Shaping a minibinder for a Fis-like protein

A lone histidine sits among the leucines, valines and aromatic rings of a mostly helical site on our target, a putative Fis-like DNA-binding protein from Gammaproteobacteria. Every structure and binding outcome here is computed, not measured.

The target: MSIHNPDPPVDLLPATPLRDHVYETLRIYFHNLGGQAPSNLYDLVQREVEPPLLEIVMQFTRGNQTKAAAILGLNRGTLRKKLRQYGLS

The 94-residue starting binder: SSMSKKDLEKALRKALRKIIKAFLKEVIKAFRRANNGDDDDDDDDDDDDDDLFGDDDDDADADLSADDIKALTKAFREVWSGFLEALAEAAADS

Folding the sequences together gives this model.
Amino acid sequence: MSIHNPDPPVDLLPATPLRDHVYETLRIYFHNLGGQAPSNLYDLVQREVEPPLLEIVMQFTRGNQTKAAAILGLNRGTLRKKLRQYGLS
Amino acid sequence: SSMSKKDLEKALRKALRKIIKAFLKEVIKAFRRANNGDDDDDDDDDDDDDDLFGDDDDDADADLSADDIKALTKAFREVWSGFLEALAEAAADS
């Protein structure tokens, strides 16, 4: 049985625009800052998003770090460092 | 308005974590359902802050093609791209 995958797996992804939800959340955050400068925002966001991303891909690949790194676009050494950094290994 | 900057950062982190976890979880569940997962041991999996999404004993090689991995990689990269764009737009509006 052959499997044909279109480039975008549109039917498997929610139709909800993830970017709109993130935008609204950040918009409320900036509004509530009241003009104060945010600090380390990119790092703050990265540290909240990377752990669930790493967890779900590792589960999907059943712990296969080579496949997980390919999905994430990371080399394997970088993936291992991130897993240790977040306490996922 | 009445919250400190530190409290606002904590609330932002919590909201972002819930949004991305819910999105990614639905993507993976859809893929597992399409692969006719032989293992139904998902009850161990609590979706709070402490989650591995359950360990499948499935052989991933049996159900994943190179094209499937490519499609997932592309979908995950779109999540990041959309996220970065939202961050840039919010910063420009403030």

This binder, which has no reliable pose on the target, is our first lead. Each design modifies the current lead, and changes carry forward only when that design replaces it.

Does Leu8Tyr with Ala60Ile make a weaker or stronger partner? Result: apparently neither, by prediction. Tyr8, on the binder's first helix, rests against the target's Tyr29 and Asn32, while Ile60, on the second, only grazes the surface around target Arg62. The starting binder stays.

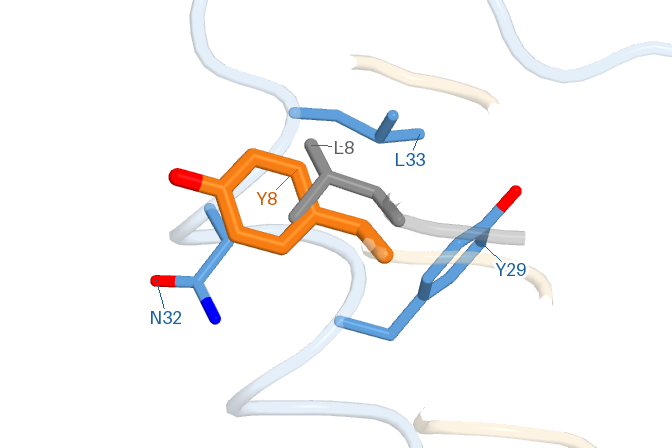
Leu8Tyr beside target Tyr29, Asn32 and Leu33, with the old side chain gray, the new one orange and target residues blue. Each close-up shows one of several predicted models, with close polar atoms joined by dashes; a bond that most other predictions lack is treated as absent in the text.

How does Thr73Arg fare against the current lead? Result: it is predicted to fare better, and takes over. A credible pose emerges, with Arg73 on the binder's third helix against target Ile71. Arginine's long carbon stem may reach a greasy surface that threonine cannot.

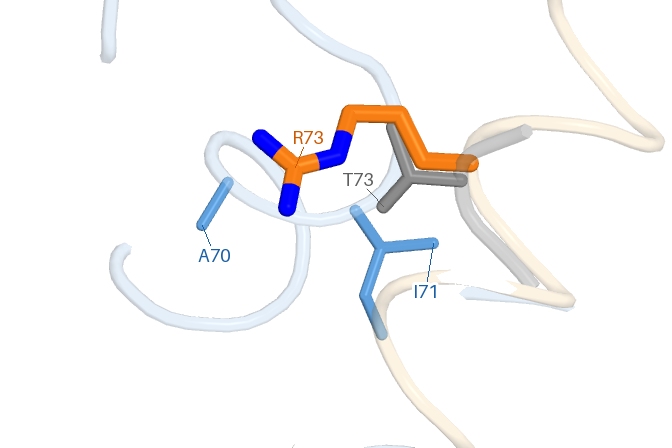
Thr73Arg with target Ala70 and Ile71.

Does Leu8Gln outperform the current lead at binding? Result: no, it is predicted to underperform. Leucine lies against the target's Tyr29, Asn32 and Leu33, and with polar glutamine the pose becomes uncertain. This particular lead seems to depend on that hydrophobic contact.

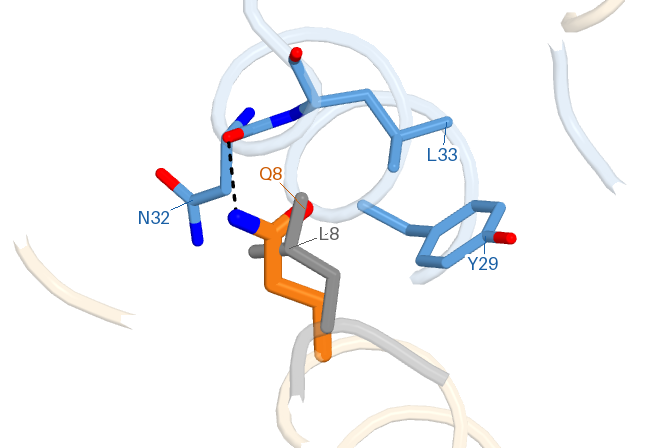
Leu8Gln with target Tyr29, Asn32 and Leu33.

Is Leu72Ala a weaker or stronger partner? Result: weaker, the prediction suggests. This third-helix leucine spans target Phe60 and Ile71, while alanine reaches only Ile71. Binder Leu64 picks up Phe60, apparently without making up for the missing bulk.

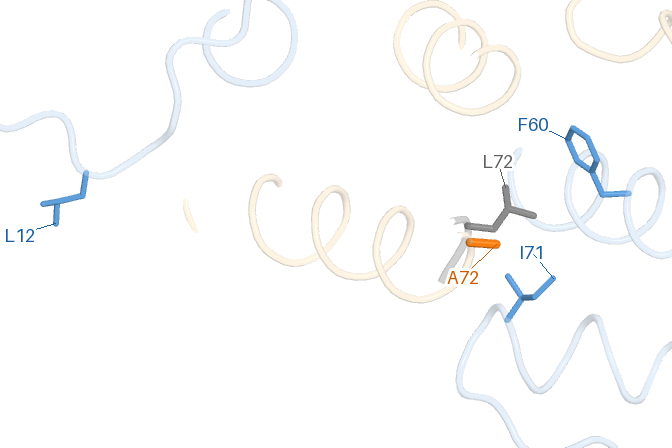
Leu72Ala with target Leu12, Phe60 and Ile71.

How does Ser94Gln compare with the current lead? Result: it fares better in the model, and is kept. The binder's last residue touches target Phe30 either way. Elsewhere, binder Leu64 gains target Phe60 and binder Glu9 loses a hydrogen bond to target Ser39, so the contacts offer no clear explanation.

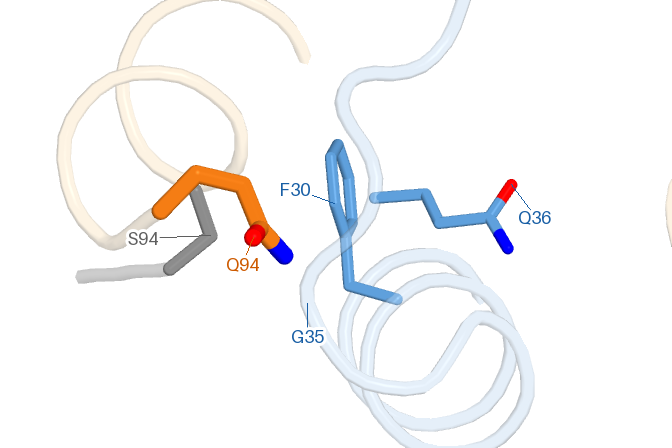
Ser94Gln with target Phe30, Gly35 and Gln36.

Do Arg13Phe, Phe23Gln and Leu72Tyr together outperform the current lead? Result: no, they are computed to underperform. On the first helix, Phe13 keeps target Leu44 and Glu48 and adds Val45, but offers the glutamate no positive charge. Binder Gln23 puts a polar group against target Leu18, while Tyr72 retains leucine's partners. Any of the three could be responsible.

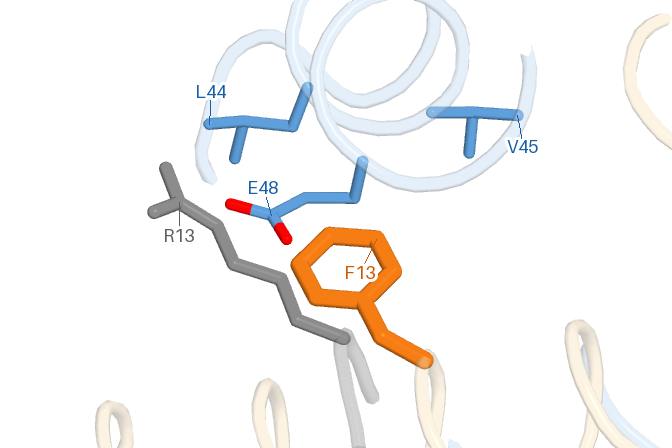
Arg13Phe with target Leu44, Val45 and Glu48.

Does Ala88Glu make a weaker or stronger partner? Result: stronger, by prediction, and it becomes the current lead. Neither side chain at this third-helix position holds a lasting contact, and binder Leu64 lets go of target Thr61. The contacts leave this gain unexplained.

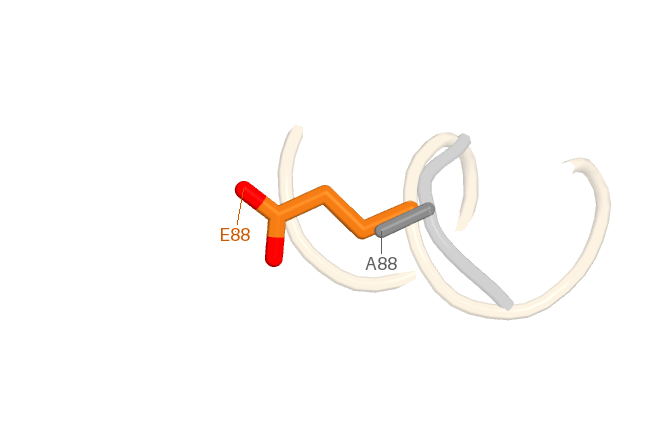
Ala88Glu, with no target residue near enough to draw.

How does Arg13Lys with Asp42Leu fare? Result: worse, in the model. Lysine still touches target Leu44 and Glu48 and avoids arginine's close approach to target Arg47, but loses the salt bridge to Glu48. That loss is a plausible cause, although the change at binder loop position 42, which makes no steady contact, could contribute.

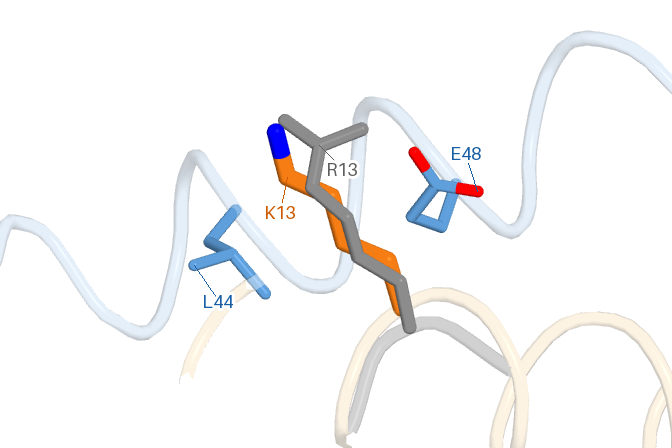
Arg13Lys with target Leu44 and Glu48.

Does Ile69His outperform the current lead? Result: no, it is predicted to underperform badly. The third-helix isoleucine sits against target Ala70 and Ile71, and with histidine no dependable pose remains. A polar ring probably suits this small hydrophobic patch poorly.

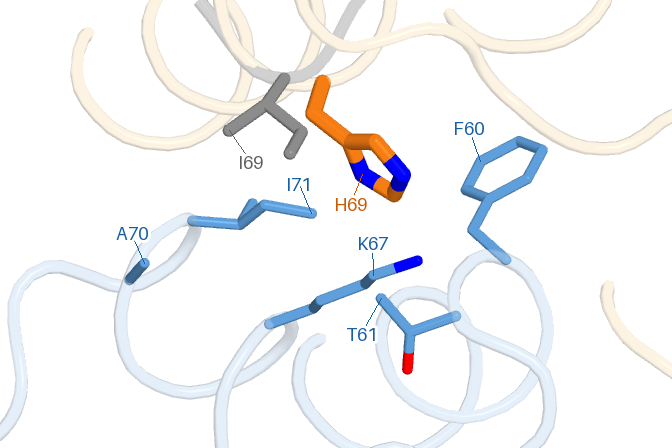
Ile69His with target Phe60, Thr61, Lys67, Ala70 and Ile71.

Is Asp57Phe with Arg73Gln a weaker or stronger partner? Result: stronger, as modelled, and both carry forward. Phe57, on the binder's second helix, reaches target Gln59 and Phe60, where aspartate had no lasting contact. Gln73 keeps target Ile71 and hydrogen-bonds to the backbone of Ala70, while binder Phe76 also gains Phe60. Covering that ring may help, but neither change is tested alone.

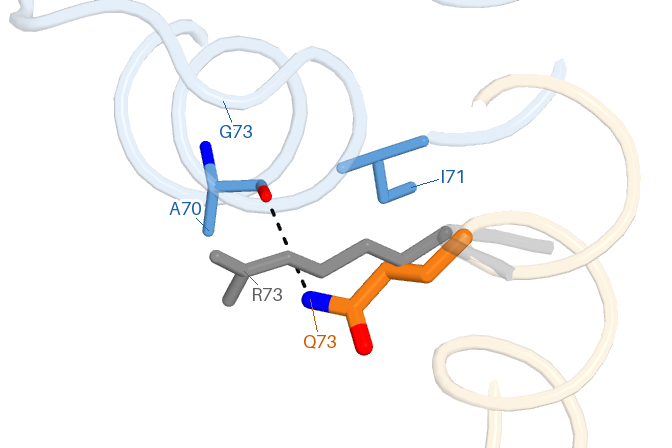
Arg73Gln with target Ala70, Ile71 and Gly73.

How do Glu9Leu, Phe53Leu and Phe76Val fare together? Result: far worse, by prediction. The binder's third-helix Phe76 touches target Leu53, Ile56, Val57, Phe60 and Ile71, whereas valine reaches only target Leu72. Binder loop residue 53 loses target Ile56 and Gln59, and binder residue 9 trades target Leu44 for Tyr29. Lost aromatic packing is the likeliest cause, though the changes cannot be separated.

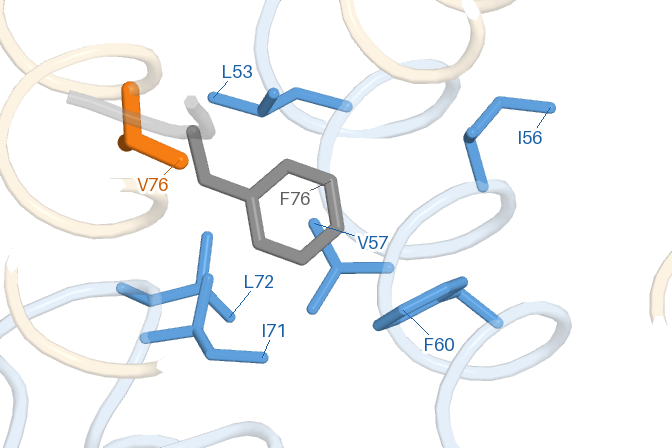
Phe76Val with target Leu53, Ile56, Val57, Phe60, Ile71 and Leu72.

Does Glu26Gln outperform the current lead? Result: no, they are predicted to perform alike. This first-helix glutamine meets target Pro14, where glutamate had no regular partner. The extra contact brings no evident benefit, and glutamate stays.

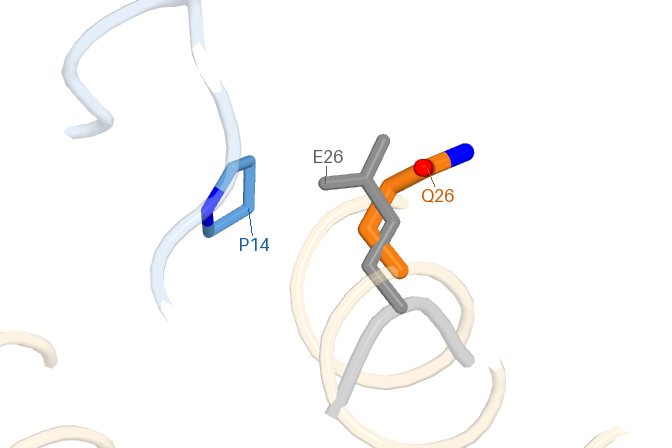
Glu26Gln with target Pro14.

Is Ile19Val a weaker or stronger partner? Result: much weaker, the model suggests. The first-helix isoleucine touches target His21 and Val22, but valine keeps only His21. Binder Phe76 also loses target Ile56 and Phe60, so removing one carbon may disturb packing across the interface.

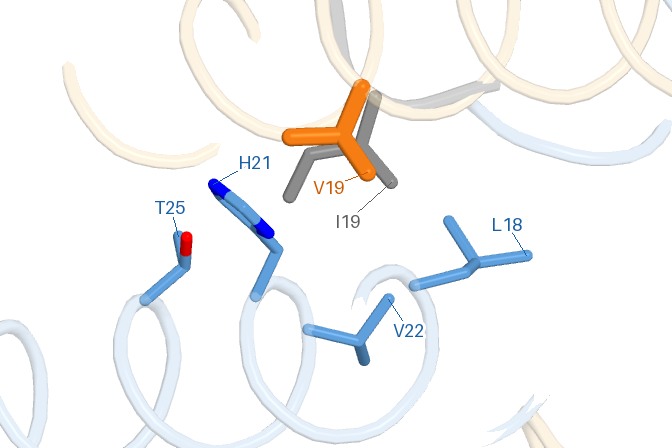
Ile19Val with target Leu18, His21, Val22 and Thr25.

How does the design with Gln73Arg, Ala86Gly and Ala91Val fare? Result: better, as computed, and all three are kept. On the third helix, Val91 settles against target Phe30, which alanine only brushed, while Gly86 loosens contact with target Arg19, Val22 and Tyr23. Arg73 keeps target Ile71 but gives up the backbone hydrogen bond. Redistributing bulk may seat the helix better, though no single change can take the credit.

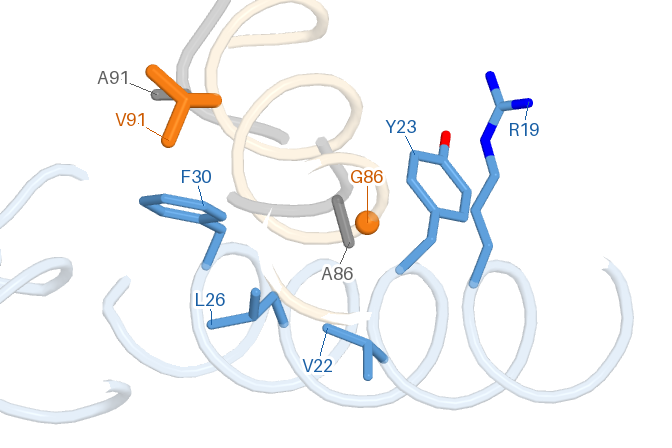
Ala86Gly and Ala91Val with target Arg19, Val22, Tyr23, Leu26 and Phe30.

Does Ile19Pro with Ala22Leu outperform the current lead? Result: yes, it is predicted to, and replaces it. Pro19 keeps target His21 and Val22, unlike valine, and adds Thr25. Binder Leu22 reaches target Leu18 and His21, where alanine had no steady contact. The pose shifts, so proline, usually disruptive within a helix, may allow a useful bend, or the leucine may supply the gain.

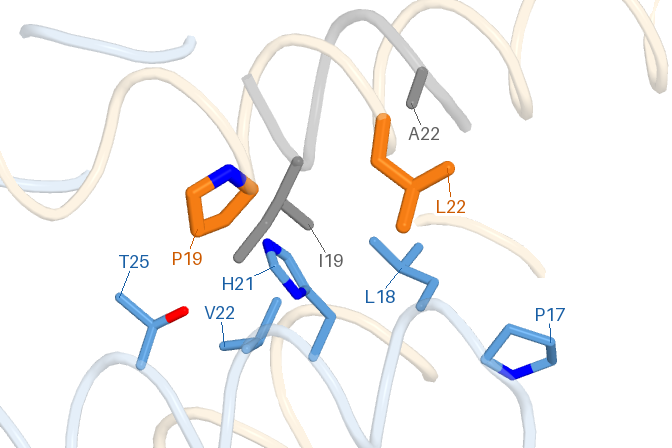
Ile19Pro and Ala22Leu with target Pro17, Leu18, His21, Val22 and Thr25.

On this lead, does Leu8Gln make a weaker or stronger partner? Result: apparently neither, by prediction, so leucine stays. Glutamine keeps the backbone hydrogen bond to target Tyr29 and the contact with Leu33, losing Gln36 and Pro38. The same change hurt earlier, which suggests that the interface now relies less on this side chain.

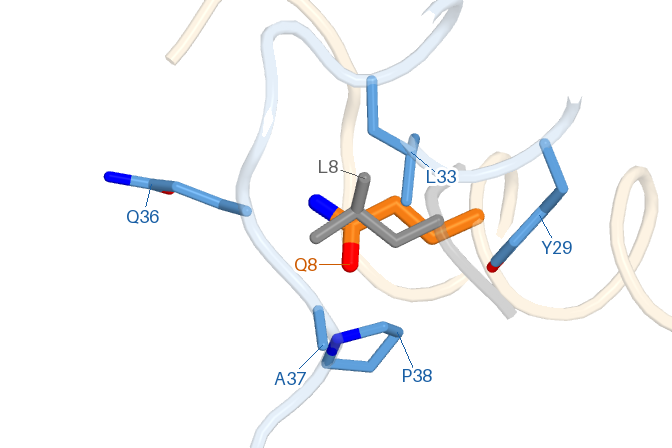
Leu8Gln with target Tyr29, Leu33, Gln36, Ala37 and Pro38.

The best design overall carries Ile19Pro, Ala22Leu, Asp57Phe, Thr73Arg, Ala86Gly, Ala88Glu, Ala91Val and Ser94Gln. It is predicted to bind far better than the start, with a confidently modelled interface.

Its sequence: SSMSKKDLEKALRKALRKPIKLFLKEVIKAFRRANNGDDDDDDDDDDDDDDLFGDDFDDADADLSADDIKALRKAFREVWSGFLEGLEEAVADQ

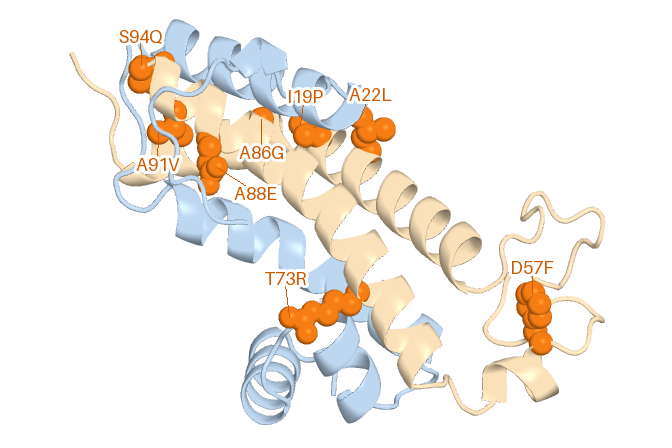
The final complex, with the target pale blue, the binder pale orange and side chains that differ from the start as orange spheres.

So what does this target want? The predictions favor broad hydrophobic coverage from the binder's first and third helices. On the third, that means Ile69 and Leu72 around target Ile71, a long side chain at 73, aromatic Phe76 against target Leu53, and Val91 and Gln94 by target Phe30. On the first, they favor Pro19 paired with Leu22 around target His21, Phe23 against target Leu18, and Arg13 forming a salt bridge with target Glu48. Binder Phe31, Phe83 and Leu87 also cover hydrophobic surface, though none was varied.

The predictions disfavor shortening binder position 19 to valine or 72 to alanine, putting histidine at 69, and the combinations that remove Arg13 or Phe76. Leucine is the safer choice at position 8, where glutamine is tolerated only in the more developed interface.